Reading the interface of a minibinder, one change at a time

Our starting design is a 64-residue minibinder with four helices, modelled against a D-Ala-D-Ala carboxypeptidase family metallohydrolase from an unclassified Thalassobaculum.

Target sequence, possibly one domain of the protein: MSLALPDPKSSVIPDWQWKNFTPDELRCKYTGLLVVVPDFMDKLQTLREILGFPFIISSGYRHRTHPAERNKAQPGTHAYGRAVDIQVYGVRALAIVEQARAFGFTGIGVSQPNGSDGPRFVHLDDMTAAEGYHAPRPALWTY

Starting binder sequence: QDMTLEELVEAIMADDGMEGAKEFGKAFLKWLKERGVKTLTYEEMLKFMKAYPELAAKAEAEAQ

The predicted pose of the binder on its target:
């Protein structure tokens, strides 16, 4: 069974409970739309609290019309509202990667290019094969 | 998908523009190998940082 893709027009944004994040930083950068999945945000908030340093969100929800999504044969994790890219590097990136699985994240992507010009971020998602996500999980990869 | 421990630490910490991170990564890998640690854990990283506080401080300052 394929996992149903949430529709931001019919999704209800819950009363905001995640004190270290804002809705605005999680909105699709292309459309301004937002899908919030409370179980995902609970994991993210808990990880943020344990690690004790700011998570700078470079990407949260991506509507399926986003340039990074619209050419995909199947929706990516950001289109489900269950992924973030966190702008981090050095020991902070290492700390996130080390703890992510213990906090329930199943997809861990590492972009840490050498030099000054590439984007340095860690991707986290909580998608699973058991619920019908189309890529293998758990997974750890580099870009 | 099966990155070695060395490959993972290097993918994150090896940056010619971040001397502290690079030094931290090398020393941390040596620490893990000497202790027989096969998986990367935050608990072990905290132990390492307590044992080598000046190295940890340099790498943390670069990460801010």
């Amino acid at each position: 069974m394929s996992l149903a893709l949430p529709d931001p027009k019919s999704s209800v944004i819950p009363d905001w409970q995640w004190k270290n994040f804002t809705p605005d930083e999680l909105r699709c950068k292309y459309t301004g739309l937002l899908v919030v999945v409370p179980d995902f945000m609970d994991k993210l908030q808990t990880l943020r609290e344990i690690l004790g340093f700011p998570f700078i969100i470079s990407s949260g929800y991506r509507h399926r019309t986003h340039p990074a999504e619209r050419n995909k044969a199947q929706p990516g994790t950001h289109a489900y509202g269950r992924a973030v890219d966190i702008q981090v590097y050095g020991v902070r990136a290492l700390a996130i990667v080390e703890q992510a699985r213990a906090f329930g994240f199943t997809g861990i992507g590492v972009s840490q290019p050498n030099g000054s010009d590439g984007p340095r971020f860690v991707h986290l998602d909580d998608m699973t094969a058991a619920e019908g996500y189309h890529a293998p999980r758990p997974a750890l990869w580099t870009y | 998908q099966d990155m070695t421990l060395e490959e993972l630490v290097e993918a994150i910490m090896a940056d010619d523009g971040m001397e502290g991170a690079k030094e931290f990564g090398k020393a941390f890998l040596k620490w893990l190998k000497e202790r027989g640690v096969k998986t990367l854990t935050y608990e072990e990283m905290l132990k390492f940082m307590k044992a080598y506080p000046e190295l940890a401080a340099k790498a943390e300052a670069e990460a801010q």

The binder sits over the target helix running from Val91 to Gln99 and reaches the neighbouring loops and strands. Nothing here comes from a binding experiment: every structure and outcome is computed. Each step changes one binder residue and is compared with the running best, initially the starting design.

Step 1. Would you expect Met3Arg to loosen this binder's hold on the target? Prediction: yes, it loosens. Met3, in the binder's opening loop, rests against target Thr142. With arginine there, no reliable bound structure emerges. A charged tip may suit this spot less well than methionine's nonpolar one.

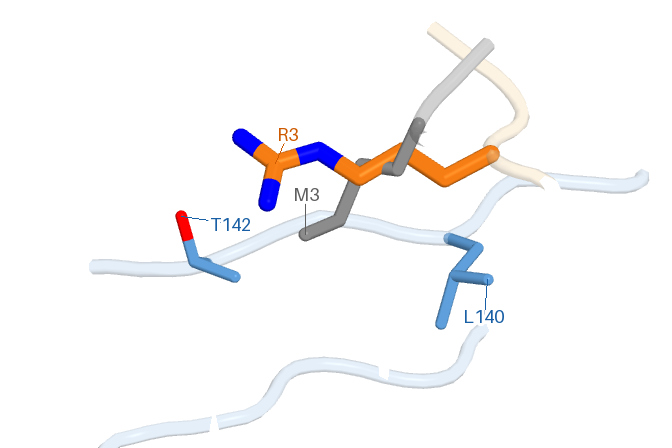
Met3Arg near target Leu140 and Thr142, with the old side chain gray, the new one orange and target residues blue. Only one of the repeated predictions is pictured each time, with dashes for its possible hydrogen bonds; only those that persist from model to model count as bonds in the text.

Step 2. Is binding increased, decreased or unchanged by Ala63Gln? Prediction: decreased. Ala63, in the binder's fourth helix, lies against target Arg92. Glutamine is longer and polar, and may not fit where a methyl group does, but the variant's placement is too uncertain to show this.

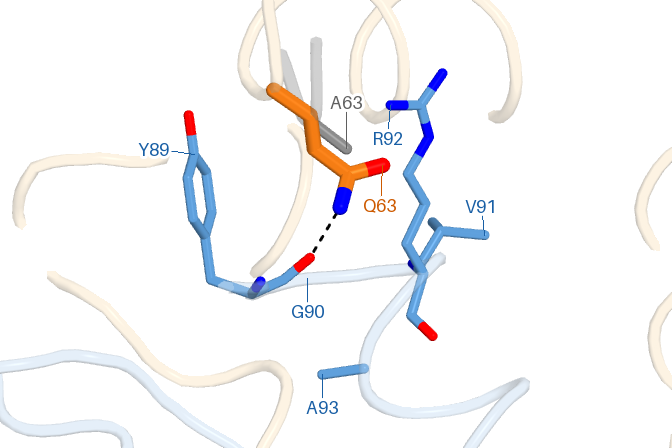
Ala63Gln beside the target stretch from Tyr89 to Ala93.

Step 3. Should Ile12Arg go into the next round of design? Prediction: no, it seems to undermine binding severely. Ile12, in the first helix, nestles against target Ala93, Leu94 and Val97 and makes a backbone hydrogen bond to target Arg120. The arginine variant finds no convincing pose, plausibly because burying a charge among nonpolar side chains is costly.

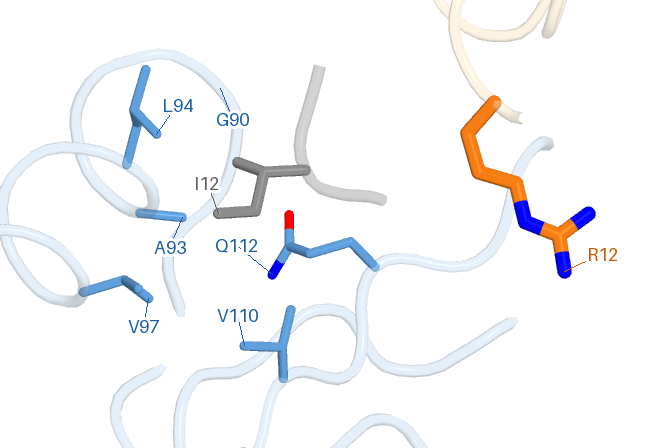
Ile12Arg laid onto the earlier design's pose, with target Ala93, Leu94, Val97 and Val110.

Step 4. Can you tell me whether Ala63Met improves affinity? Prediction: no, affinity drops sharply. Alanine's contact with target Arg92 gives way to a complex that cannot be modelled with confidence. Since polar glutamine and nonpolar methionine both fare poorly, size looks a likelier problem than polarity.

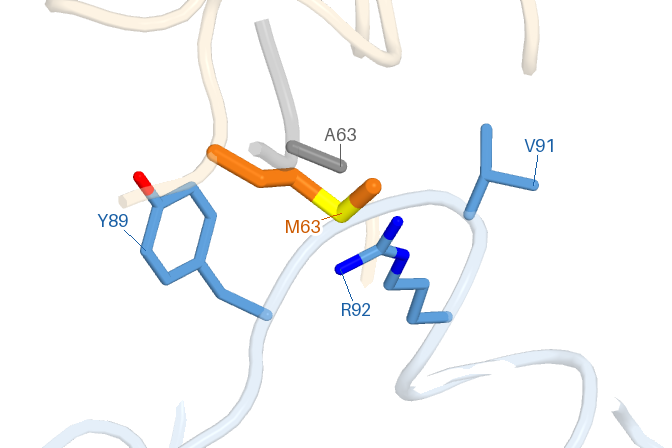
Ala63Met with target Tyr89, Val91 and Arg92.

Step 5. Would Thr41Ser be likely to compromise the binder's hold? Prediction: unlikely; the hold probably tightens a great deal. This loop residue only grazes target Glu98, before and after. Serine keeps the hydroxyl and sheds a methyl group. Elsewhere, binder Glu60 loses its packing against target Val91 and its salt bridge to Arg92, so the contacts do not explain the gain. Ser41 is carried forward in the new running best.

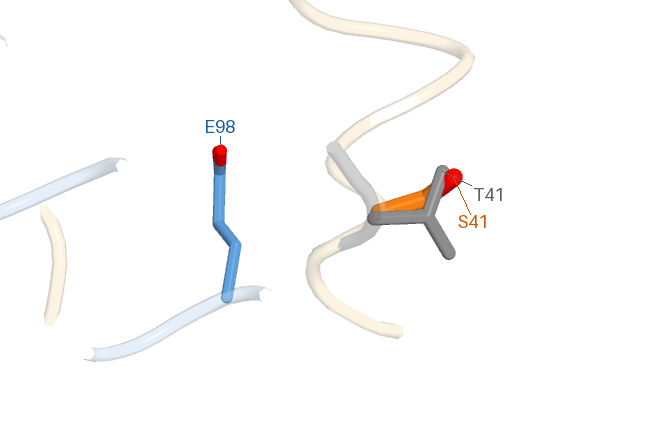
Thr41Ser with target Glu98.

Step 6. What happens to binding when the binder carries Met3Arg, now alongside Ser41? Prediction: it probably deteriorates badly. Methionine again starts out against target Thr142, and arginine again leaves the binder without a dependable position. Seeing this in both backgrounds strengthens the case against arginine here.

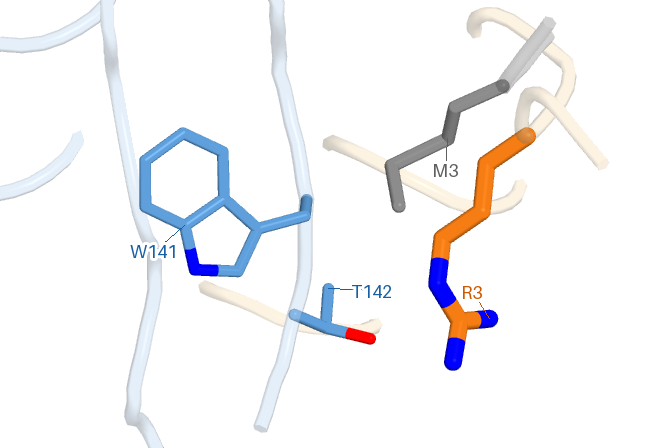
Met3Arg laid onto the earlier design's pose, with target Trp141 and Thr142.

Step 7. Would you expect Ala63Val to loosen the hold? Prediction: yes, considerably. Valine keeps alanine's contact with target Arg92 and adds Tyr89 and Gly90, but binder Gln64 loses a backbone hydrogen bond to target Tyr89. Touching more of the target is no guarantee of a better design. As with glutamine and methionine, the extra bulk may disturb how the binder's end settles.

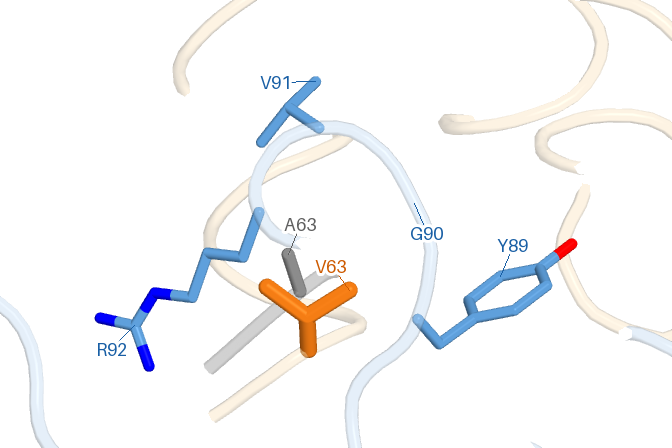
Ala63Val with target Tyr89, Gly90, Val91 and Arg92.

Step 8. How would you classify binding after Glu62Ala: increased, decreased or unchanged? Prediction: greatly decreased. Glu62, in the fourth helix, merely brushes target Tyr89, yet the alanine variant has no trustworthy pose. So light a contact does not account for the loss; the glutamate may matter through its charge or within the binder itself.

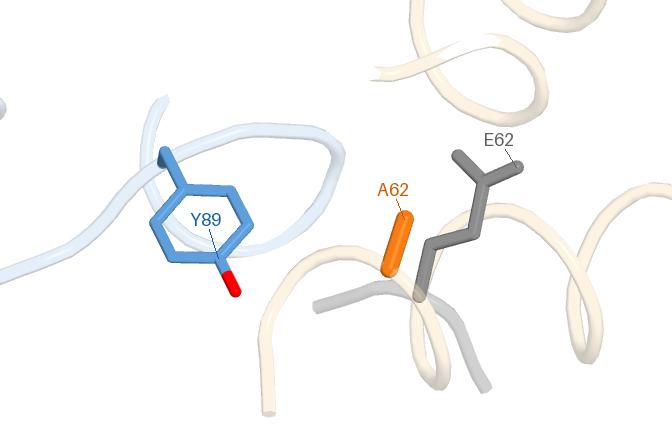
Glu62Ala with target Tyr89.

Step 9. Does Glu60Arg deserve a place in the next round? Prediction: no, it appears to damage binding heavily. In the running best, this fourth-helix glutamate scarcely reaches target Val91, and with arginine the binding arrangement becomes uncertain. Recall that Glu60 pairs with target Arg92 in the starting design. Reversing its charge may set two positive groups against each other.

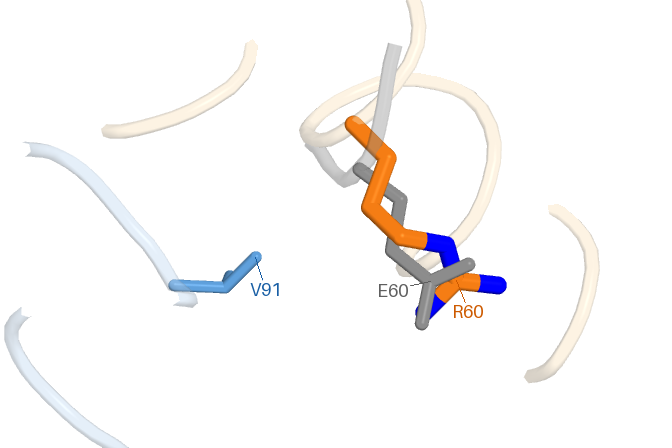
Glu60Arg laid onto the earlier design's pose, with target Val91.

Step 10. Could you say whether Leu40Phe improves affinity? Prediction: no, affinity falls steeply. From a binder loop, Leu40 leans on target Leu94 and Glu98. Phenylalanine yields no credible complex. Both side chains are hydrophobic, so the larger, flatter ring is the natural suspect.

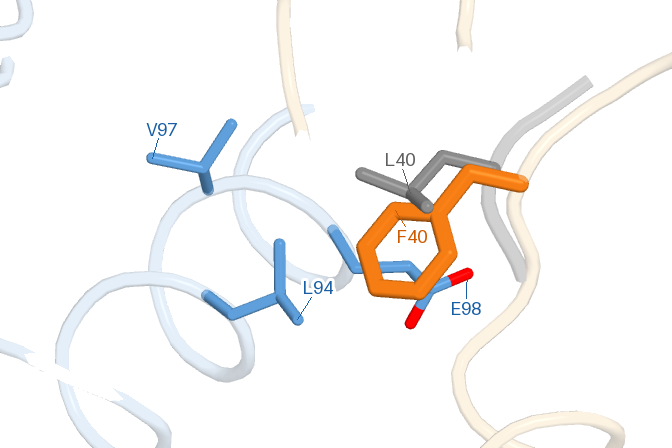
Leu40Phe with target Leu94, Val97 and Glu98.

Step 11. Is Leu8Phe likely to compromise the hold? Prediction: yes, and seriously. Leu8, in the first helix, fits against target Val97 and Leu140, whereas the phenylalanine variant cannot be placed reliably. This nonpolar patch may lack room for an aromatic ring.

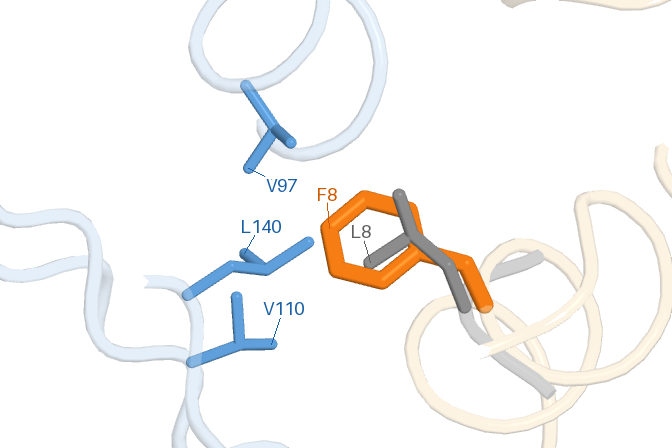
Leu8Phe with target Val97, Val110 and Leu140.

Step 12. What becomes of binding when the binder carries Leu8Ile? Prediction: it probably improves. Isoleucine stays against target Leu140 but gives up Val97. Meanwhile binder Ile12 gains contact with target Val110, binder Glu60 recovers its salt bridge to target Arg92, and binder Asp15 loses a hydrogen bond to the backbone of target Gly115. The same nonpolar volume, branched differently, may let the helix seat better. Ile8 joins Ser41 in the running best.

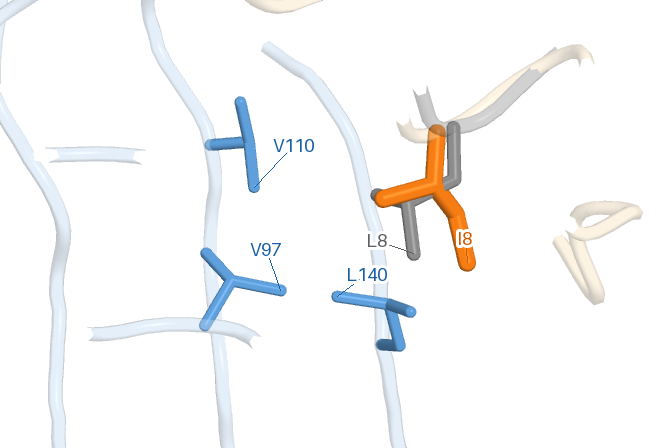
Leu8Ile with target Val97, Val110 and Leu140.

Step 13. Do you expect Phe28Tyr to loosen the hold? Prediction: no, it tightens it. Phe28, in the second helix, lies against target Leu94. Tyrosine preserves that contact, and also packs against and hydrogen-bonds to target Glu98. The added hydroxyl seems well suited to a place where nonpolar surface meets a carboxylate. The running best now carries Ile8, Tyr28 and Ser41.

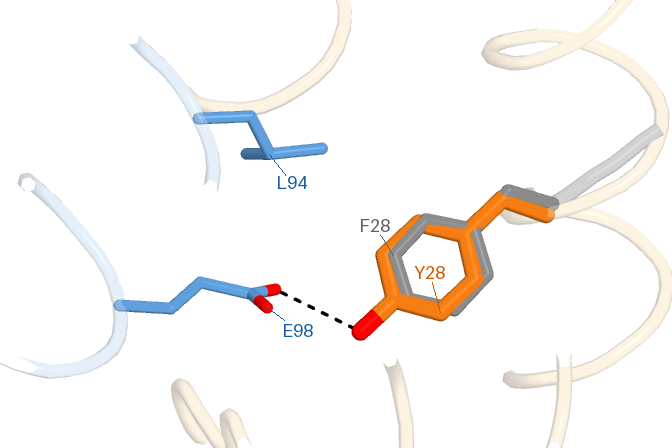
Phe28Tyr with target Leu94 and Glu98.

Step 14. Does Met13Trp leave binding increased, decreased or unchanged? Prediction: decreased by a wide margin. Met13, in the first helix, covers target Gly90, Val91 and Leu94. With tryptophan, no well-defined pose appears. A slender, flexible chain can probably follow this surface where a rigid double ring cannot.

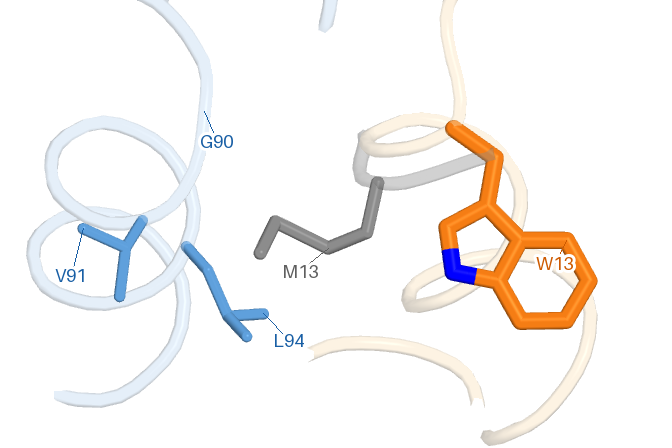
Met13Trp laid onto the earlier design's pose, with target Gly90, Val91 and Leu94.

Step 15. Should Ala21Leu go forward? Prediction: no, it seems to weaken binding. Ala21, in the second helix, hardly touches target Gly90, while leucine presses on both Tyr89 and Gly90. However, binder Met18 comes away from target Gly90, binder Ala59 leaves target Val91, and binder Glu60 trades its salt bridge with target Arg92 for packing against Val91. Filling one gap apparently displaces the neighbours.

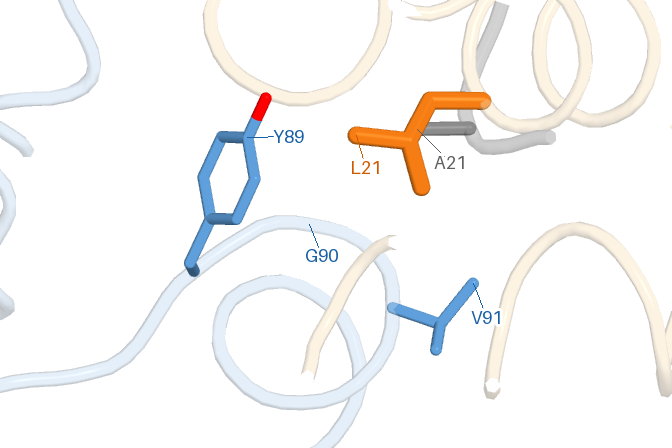
Ala21Leu with target Tyr89, Gly90 and Val91.

Step 16. Can you tell me whether Asp16Glu raises affinity? Prediction: no, affinity is roughly steady. Either acid in this binder loop makes a backbone hydrogen bond to target Asn114, which may be why side-chain length matters little. Binder Glu60 gains packing against target Arg92 without evident benefit, and the running best keeps Asp16.

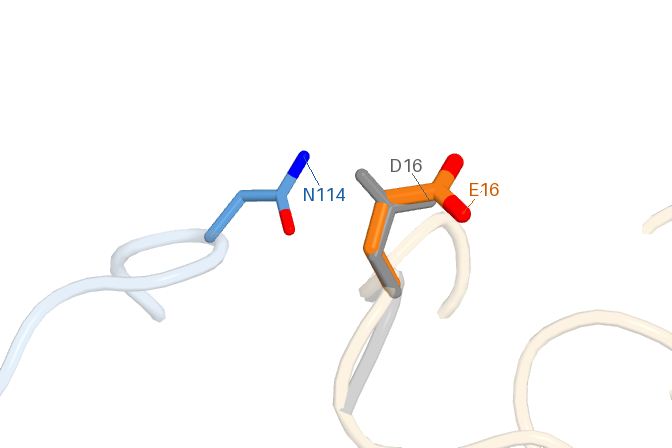
Asp16Glu with target Asn114.

Step 17. Would Gln64Thr compromise the hold? Prediction: unlikely; it probably stays about the same. Gln64, the binder's final residue, skims target Tyr89 and Arg92, and threonine settles against Arg92. A chain end is often mobile, so this contact may be worth little. Gln64 stays.

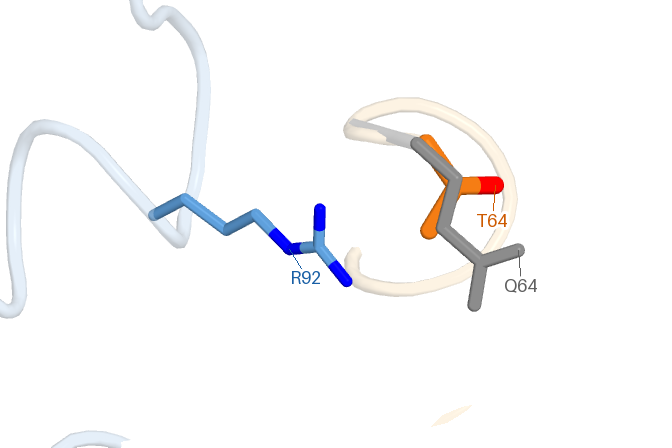
Gln64Thr with target Arg92.

Step 18. What happens to binding with Ile8Asp? Prediction: it probably deteriorates drastically. Isoleucine's contact with target Leu140 is replaced by an unresolved binding arrangement. A carboxylate would presumably have to shed water with little compensation on this nonpolar patch. Together with the leucine and phenylalanine results, this suggests the position needs both hydrophobicity and the proper shape.

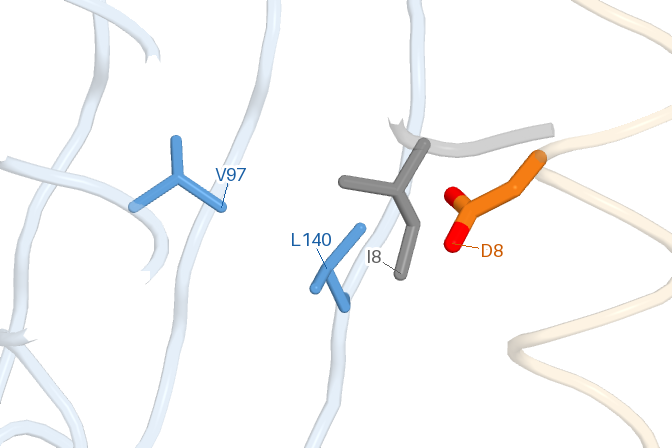
Ile8Asp laid onto the earlier design's pose, with target Val97 and Leu140.

Step 19. Would you expect Asp15Leu to loosen the hold? Prediction: no, the hold is essentially unchanged. Asp15, in a binder loop, forms a salt bridge with target Arg120, and leucine packs against that arginine instead. Binder Ile12 loses contact with target Gln112, and binder Met18 with target Gly90. Nonpolar packing may roughly make up for the lost charge pair. The running best keeps Asp15.

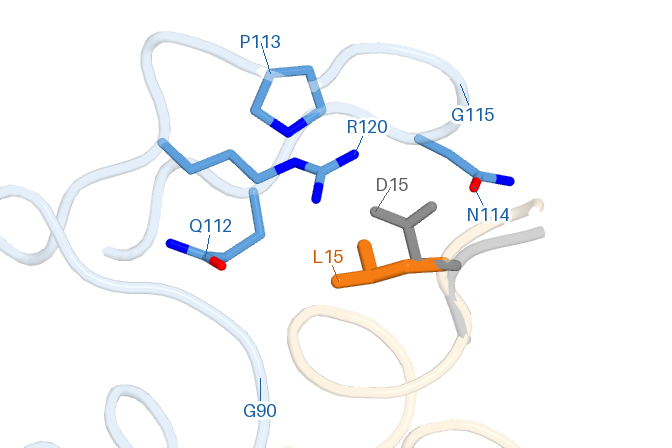
Asp15Leu with target Arg120 and the stretch from Gln112 to Gly115.

The best design overall is the one from step 13, combining Leu8Ile, Phe28Tyr and Thr41Ser. Its interface is modelled with confidence, and it is predicted to bind far better than the starting design.

Final binder sequence: QDMTLEEIVEAIMADDGMEGAKEFGKAYLKWLKERGVKTLSYEEMLKFMKAYPELAAKAEAEAQ

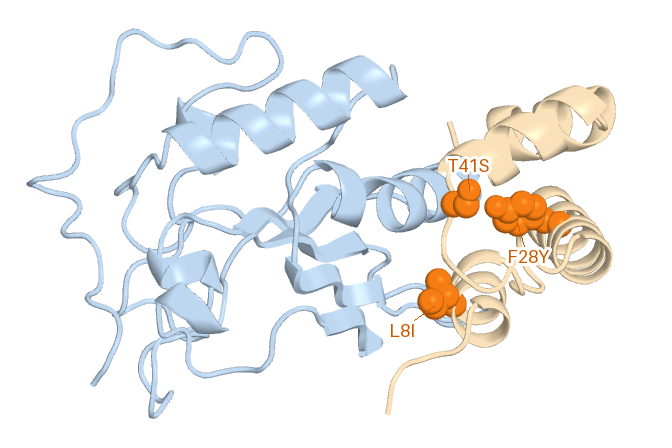
The whole final complex, with the target pale blue, the binder pale orange and the side chains that differ from the start as orange spheres.

So what does this target want? The predictions favor close-fitting nonpolar cover over its Val91, Leu94, Val97 and Leu140. On the binder, that means isoleucine at 8 and 12, flexible methionine at 13, and leucine at 40. Binder Phe24, Tyr42 and Met45 also lie against the target helix, although no step tests them. Tyrosine is preferred to phenylalanine at binder position 28, where it can both pack on target Leu94 and hydrogen-bond to Glu98. Serine is preferred to threonine at 41, for reasons the contacts leave open.

Around the binder's edge, the predictions favor keeping methionine at 3, small alanines at 21 and 63, and glutamates at 60 and 62, with Glu60 able to pair with target Arg92. Positions 15, 16 and 64 tolerate the alternatives tried. What the predictions advise against is arginine at binder positions 3, 12 or 60, aspartate at 8, bulky rings at 8, 13 or 40, and enlarging either alanine simply to touch more of the target.